Client: My target is the alpha-ketoglutarate-dependent dioxygenase AlkB from Mycobacteriales: MKPSSSSSAGVPGLEVALDVISPELSARVRAHLMNEDRHHVSEIITDSERHLAPRLTSSYSDAPLSLDGMQRSLPWTDSLAQVRDVVARRFDAHFNYALANLYRDRADHTGWHCDKASLHEPGSKIAIVSFGATRSLEVRPLAGGVTSRFELIDSSVALMDLNMQQTHEHRIPPERRETNSRLSITLREIIILPKYLNHSDQPSS

The starting nanobody is: EVQLVESGGGLVQAGGSLRLSCVASGITIRRKYMAWYRQPPGNERDWVATIYRSLTDYADSVKGRFTVSRDNAKNTLYLQMNSLEPEDTATYYCWDYPHKIWGQGTLVTVSS

Here is the predicted structure of the unmutated complex.
């Protein structure tokens, strides 16, 4: 497979690459994971109040995890394992966790935030893999300055390092026009401690 | 087809030792989350021990007595059980998290 082209994004620690995922793999991922039934409504805390997150999520990992005990991770599906491996090879990285975000329509979004660097293995990368409808990634310096905007098209990867999470915040804003669903798979290498393992998560015999 | 086959169970007196094996076929267990569970007669399956890469973890009831390990070349998971007690009597199962597959189990009976 030919490596896709990539270019400097003009934001330190951010790289955007197109056509990283083959059309065939993208189709398999979309066929399986664009279904709303595969994901759950999550809660977020803002100003000490709990709110429903404006998107659906599911998580996948190498080990049965239960962070805070609310949503447990699932094993990798065959198609997600292939995505993980393709992205890992392309960027010489390693991933043990994925968060799927399903943006159902133009109103679903993710607000300005930084990912928590302390949860990640030092020196690791965060890869946002996009499927379906195009959405914008907006990135701005915490110290102030110009907001940069990147289109996250199907089969593209936005690769971020951990230093970026300490200097810039990012978001996926609502769209002004009607749009079809977008799925993102955010790949991470997180620190897995025994206390995060949910040993009771097994199928019945 | 993915299969897990446990062996090494049997009858042992309290204070004794056994080593259980779980041979995997159709999958590679290297670096993956694998676990041992046990089902005492008439009871539910309980978690015993876990290995993920080099990380191991144990149920409080077996900590210090049981050791989980694996041999990647033989694609085999082990459970070394020392200082066995009658309460350790159970059918022991290995479990493969990536495929959510159980083995058939191996019976351990600890007599007083």
């Amino acid at each position: 497979m030919k490596p896709s082209s990539s270019s400097s994004a003009g934001v330190p620690g951010l790289e955007v690459a197109l056509d990283v995922i083959s059309p065939e793999l993208s189709a398999r991922v979309r066929a399986h994971l664009m279904n709303e039934d595969r994901h759950h409504v999550s809660e977020i805390i803002t100003d000490s109040e709990r709110h429903l997150a404006p998107r659906l999520t599911s998580s996948y990992s190498d080990a049965p995890l239960s962070l805070d005990g609310m949503q447990r991770s699932l094993p990798w599906t065959d198609s997600l394992a292939q995505v993980r491996d393709v992205v890992a090879r392309r960027f010489d990285a390693h991933f043990n966790y994925a968060l799927a975000n399903l943006y159902r329509d133009r109103a679903d979004h993710t607000g300005w935030h930084c990912d928590k660097a302390s949860l990640h293995e030092p020196g690791s990368k965060i890869a946002i893999v996009s499927f379906g409808a195009t959405r914008s990634l907006e990135v701005r310096p915490l110290a102030g300055g110009v907001t940069s905007r990147f289109e996250l098209i199907d089969s593209s990867v936005a690769l971020m390092d951990l230093n970026m999470q300490q200097t810039h915040e990012h978001r996926i804003p609502p769209e002004r026009r009607e749009t079809n669903s977008r799925l993102s798979i955010t790949l991470r290498e997180i620190i897995i401690l025994p206390k995060y393992l949910n040993h009771s998560d097994q199928p019945s015999s | 087809e993915v299969q897990l086959v446990e062996s090494g169970g049997g009858l042992v007196q309290a204070g004794g030792s056994l080593r259980l094996s779980c041979v995997a076929s159709g999958i590679t267990i290297r670096r993956k989350y694998m676990a041992w569970y046990r089902q005492p007669p008439g009871n539910e399956r309980d978690w015993v021990a876990t290995i993920y890469r080099s990380l191991t973890d144990y149920a409080d009831s077996v900590k210090g007595r049981f050791t989980v390990s694996r041999d990647n070349a033989k694609n085999t998971l082990y459970l070394q059980m020392n200082s066995l007690e009658p309460e350790d009597t159970a059918t022991y199962y290995c479990w493969d998290y990536p495929h959510k597959i159980w083995g058939q189990g191996t019976l351990v009976t600890v007599s007083s």

Where does it sit?

Consultant: Mainly on target loops around D62 to P64, L74 and P75, and I192 to P203. The nanobody's Y33 and Y52 bridge the first and last stretches, while its Y97 spans the first two. Its Y33, Y37, W47, T50 and D57 surround target H199. All structures and binding effects here are computational estimates that experiments would have to confirm.

Client: Taking the best design so far as the parent each time, what does H99N do?

Consultant: It is expected to leave affinity about the same. Neither histidine nor asparagine makes a lasting target contact at this CDR3 position, and the parent keeps H99.

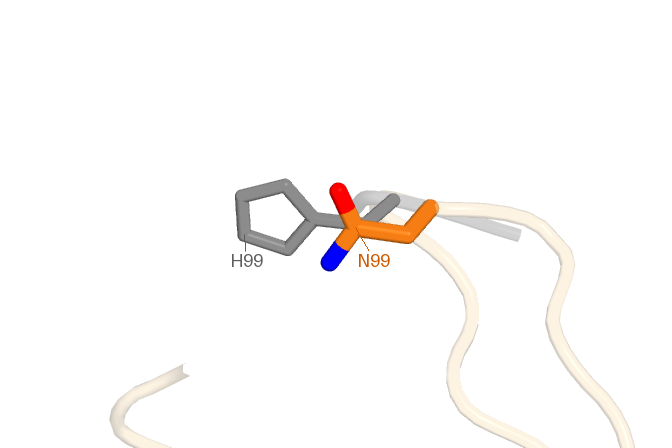
H99N, with the old side chain gray and the new one orange; target residues, blue in close-ups, are too distant to appear here. Only one of the repeated predictions is pictured each time, with dashes for its possible hydrogen bonds; the text counts only contacts that most of the models share.

Client: What about Y97M?

Consultant: That replacement is expected to reduce affinity. In CDR3, methionine still lies against target D62, A63, P64 and P75, but lacks tyrosine's hydrogen bond to the L74 backbone. Elsewhere, contacts with target Q202 and P203 appear, while others with L197 and H199 go. Covering the same patch is apparently not enough, and Y97 stays.

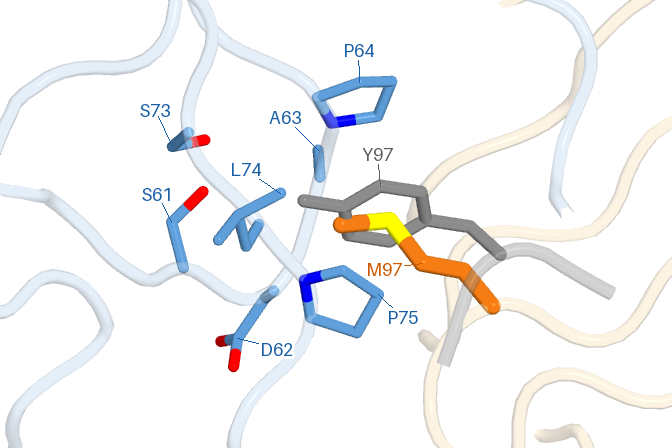
Y97M beside target S61 to P64 and S73 to P75.

Client: And Y52W?

Consultant: This mutant is expected to enhance affinity and becomes the parent. The CDR2 tyrosine touches target D62 and I192 and hydrogen-bonds to D62. Tryptophan gives up the bond, keeps both neighbours and adds target A63, L65 and L197. Its broader ring plausibly buries enough nonpolar surface to repay the loss. The binder also gains a hydrogen bond from Y97 to the target's S73 backbone, and contacts with target P203 and S205.

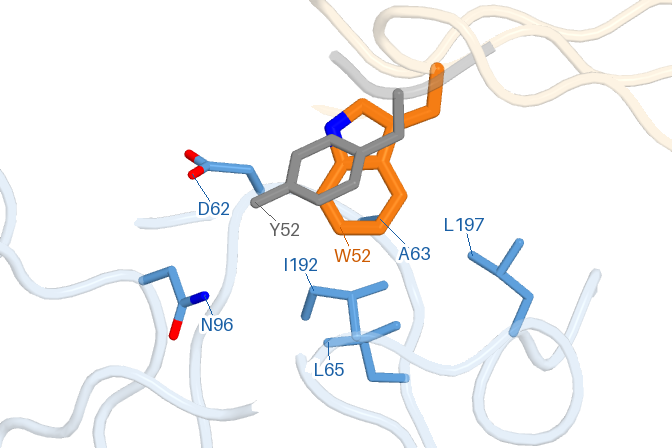
Y52W among target D62, A63, L65, N96, I192 and L197.

Client: How does M34I fare?

Consultant: It is expected to enhance affinity, so it is carried forward. Neither side chain at this CDR1 position steadily touches the target, although binder E44 now meets target Q202. Branched isoleucine might help position the neighbouring Y33, but the contacts do not establish a cause.

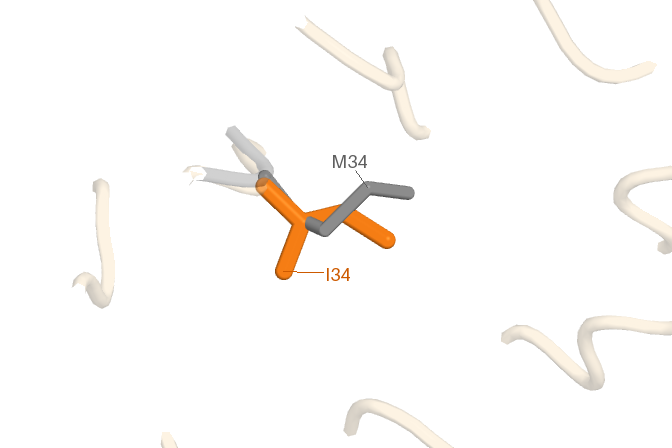
M34I, with no target residue near enough to draw.

Client: What happens with Y97W?

Consultant: Reduced affinity is expected, so tyrosine remains. Tryptophan extends the packing to target S61 and L74, but loses the hydrogen bonds that this parent's tyrosine makes to the target backbone at A63, S73 and L74. Binder E44 and K100 also lose touch with target Q202 and S205, respectively. Extra ring surface seems a poor substitute for the hydroxyl here.

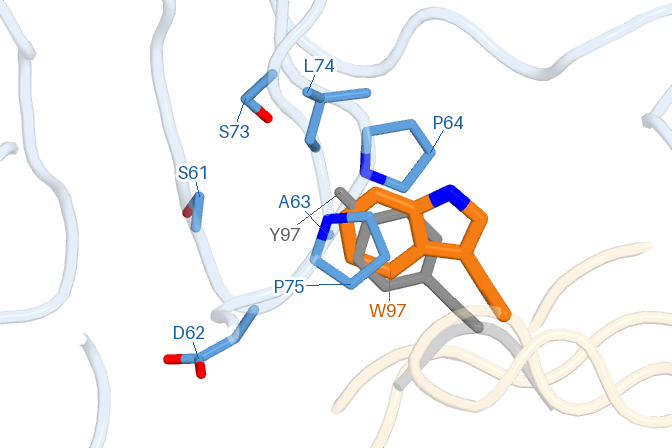
Y97W with target S61 to P64 and S73 to P75.

Client: And Y97H?

Consultant: It is expected to reduce affinity sharply and is set aside. Histidine retains packing against target D62, A63, P64 and P75, but trades tyrosine's backbone bonds for one to target S61. The shorter side chain probably cannot reach the original partners. New contacts from binder W95 to target S204 and S205 do not compensate.

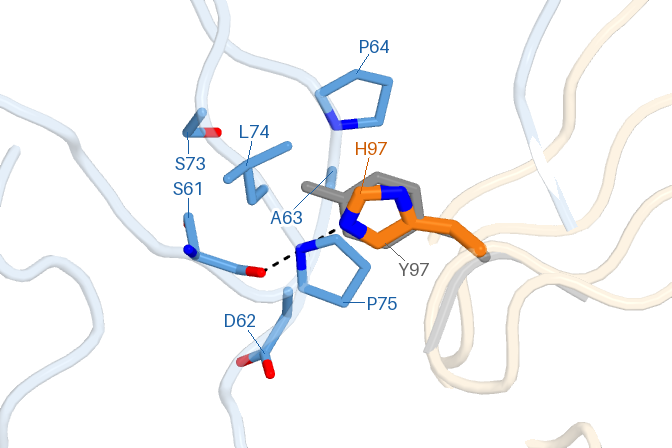
Y97H near target S61 to P64 and S73 to P75.

Client: What does Y33L do?

Consultant: A large reduction in affinity is expected, and Y33 is kept. This CDR1 tyrosine rests against target A63, P64, L197 and H199, and hydrogen-bonds to H199. With leucine, the nanobody cannot be placed reliably, so its contacts are unknown. Lacking both ring and hydroxyl, leucine may fail to bridge the two target stretches.

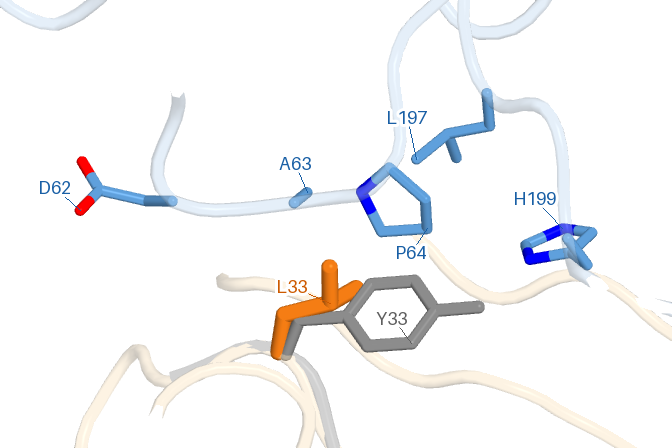
Y33L laid onto the parent's pose, with target D62, A63, P64, L197 and H199.

Client: How about K100Q?

Consultant: This replacement is expected to enhance affinity and joins the parent. The CDR3 lysine touches target P75 and S205, while glutamine keeps only P75. Binder Y37 gains packing with target S200 and binder L55 with target L197, though W52 loses target L65. A neutral amide may be easier than a charge to hold beside proline, but the shifts elsewhere could also be responsible.

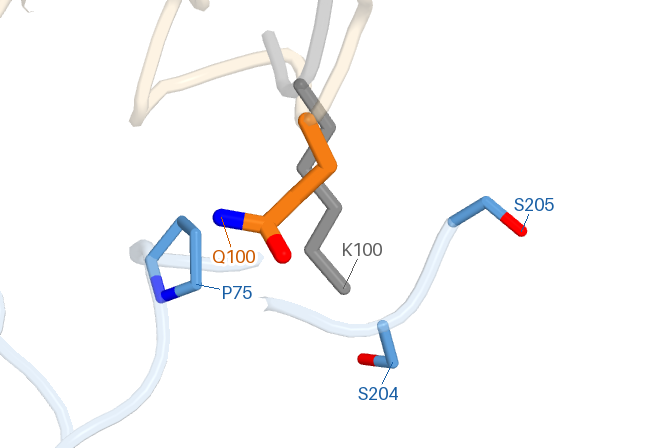
K100Q beside target P75, S204 and S205.

Client: What does H99N do on this parent?

Consultant: Again, no appreciable change in affinity is expected. Both residues still lack a persistent partner on the target, and histidine stays.

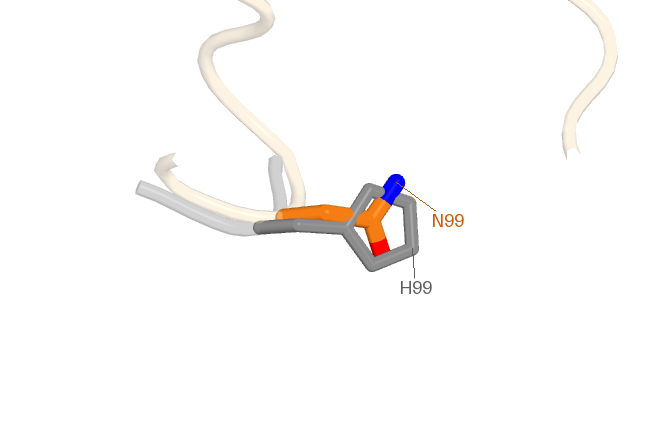
H99N, with no target residue within drawing distance.

Client: And D57H?

Consultant: It is expected to reduce affinity, so the parent stands. Both aspartate and histidine hydrogen-bond to target H199 from CDR2, so that bond does not explain the difference. Binder Y37 loses its bond and packing with target S200, and binder L55 loses target L197, although binder R45 gains a salt bridge to target D201. The ring may unsettle the fit along this stretch.

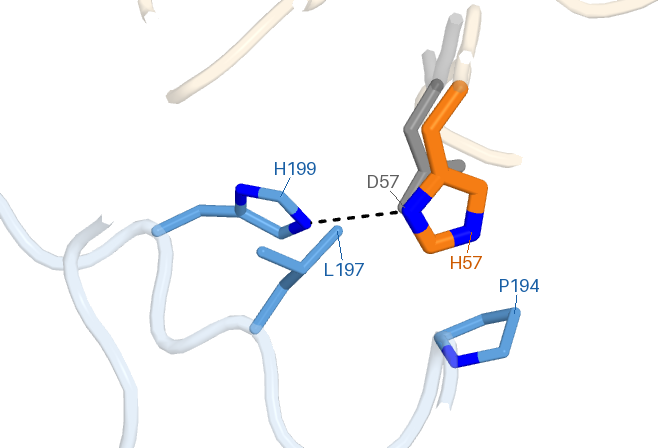
D57H with target P194, L197 and H199.

Client: What about L55V?

Consultant: This mutant is expected to reduce affinity and is not kept. The CDR2 leucine rests against target L197, which valine only grazes, and binder Y97 loses its packing against target L74. Valine is also nonpolar, so the likely problem is its shorter reach.

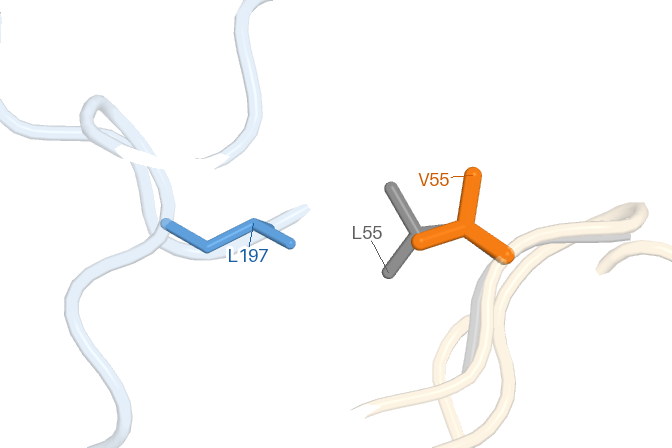
L55V beside target L197.

Client: How does Y33N compare?

Consultant: It is expected to reduce affinity greatly, leaving tyrosine in place. No trustworthy binding arrangement emerges. Asparagine can form hydrogen bonds, but is probably too small to span from target A63 and P64 to L197 and H199 as tyrosine does.

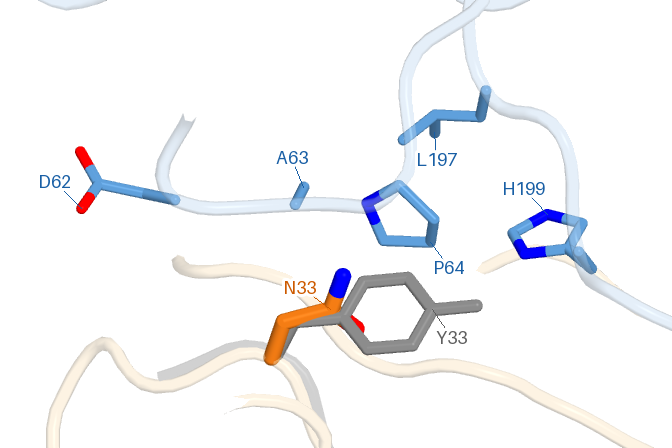
Y33N superimposed on the parent's pose, with target D62, A63, P64, L197 and H199.

Client: And D57E?

Consultant: Affinity is expected to be essentially unchanged, and the parent retains aspartate. Glutamate loses the hydrogen bond to target H199 and only brushes P194, L197 and H199. That suggests the bond is dispensable, at least when the side chain remains acidic.

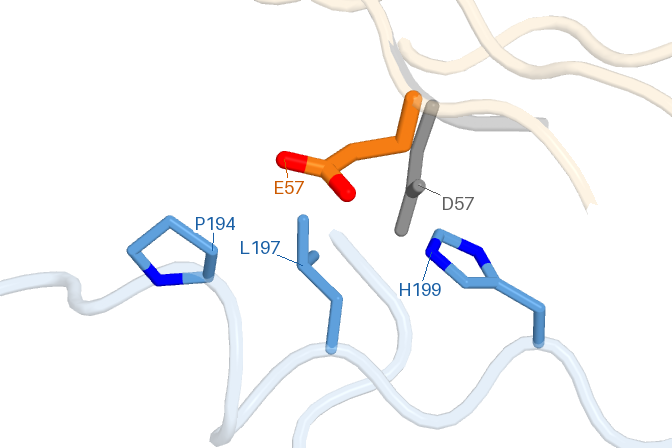
D57E near target P194, L197 and H199.

Client: What happens with Y97R?

Consultant: A steep reduction in affinity is expected, so Y97 stays. Arginine hydrogen-bonds to the target backbone at S61, D62 and S73, rather than A63, S73 and L74, and keeps the packing except at L74. Backbone bonds alone evidently do not suffice. A flexible, charged chain may suit this proline-flanked patch less well than a flat, neutral ring.

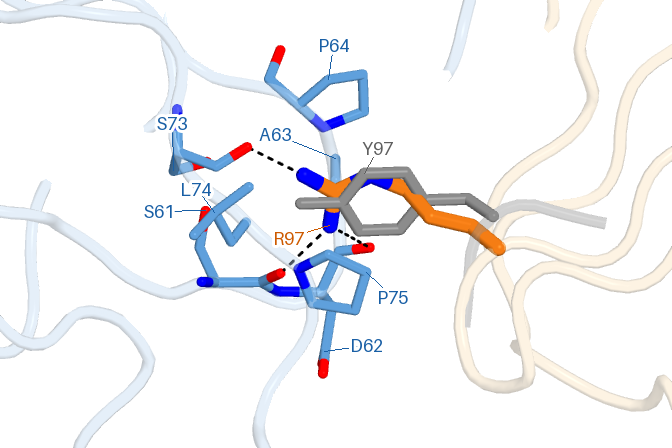
Y97R among target S61 to P64 and S73 to P75.

Client: What about Y33E?

Consultant: It is expected to reduce affinity severely and is dropped. As with leucine and asparagine, the placement is too uncertain for contacts to be read. Nonpolar, polar and acidic replacements all fare badly, which suggests that tyrosine's shape and its bond to target H199 matter, without separating the two.

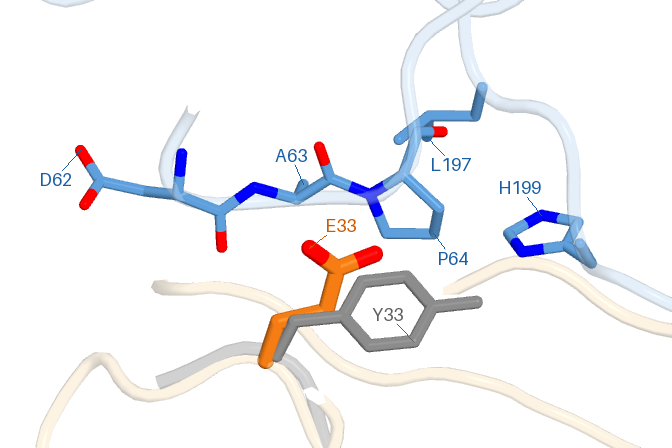
Y33E overlaid on the parent's pose, with target D62, A63, P64, L197 and H199.

Client: And D57W?

Consultant: That is expected to reduce affinity, so aspartate remains. Tryptophan swaps the hydrogen bond to target H199 for packing against L197 and H199, and binder R45 picks up target Q202. Yet binder Y37 and L55 lose the same contacts with target S200 and L197 as in D57H. Both results suggest that a ring here disturbs the surrounding interface.

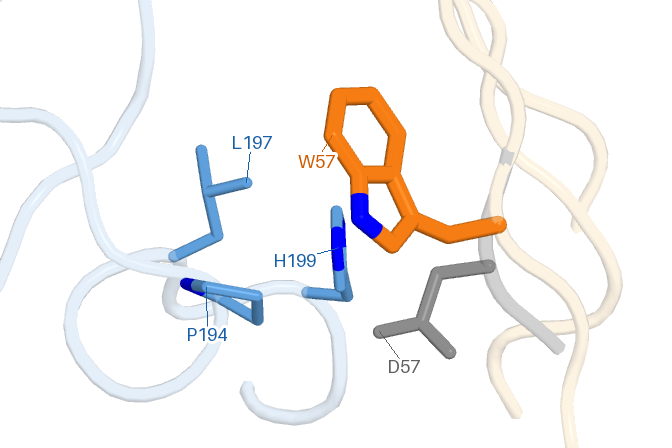
D57W beside target P194, L197 and H199.

Client: Which design comes out best overall?

Consultant: The one carrying M34I/Y52W/K100Q. Together these replacements are expected to enhance affinity greatly over the start, and the interface is predicted with confidence.

Its sequence is: EVQLVESGGGLVQAGGSLRLSCVASGITIRRKYIAWYRQPPGNERDWVATIWRSLTDYADSVKGRFTVSRDNAKNTLYLQMNSLEPEDTATYYCWDYPHQIWGQGTLVTVSS

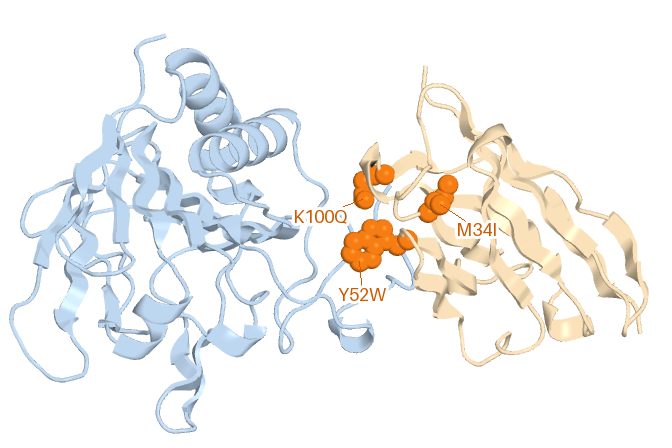
The whole final complex, with the target pale blue, the binder pale orange and the M34I/Y52W/K100Q side chains as orange spheres.

Client: What does this target want from a binder?

Consultant: The predictions favor a core of aromatic side chains, each matched to its patch. Binder Y33 links target A63 and P64 to L197 and H199. Binder Y97 lies against target P64 and P75 while bonding to nearby backbone, and W52 offers a broad face to target A63, I192 and L197.

Around that core, they favor leucine's reach at binder position 55, glutamine over lysine at 100, and isoleucine over methionine at 34. Aspartate and glutamate serve about equally at 57, as do histidine and asparagine at 99. Binder W47 and T50 meet target H199, and binder Y37, E44, W95 and W102 line target S200 to P203, though no mutant tests their importance.

The predictions argue against replacing tyrosine at 33 or 97, shortening the side chain at 55, or putting a ring at 57, even when the replacement brings new contacts of its own.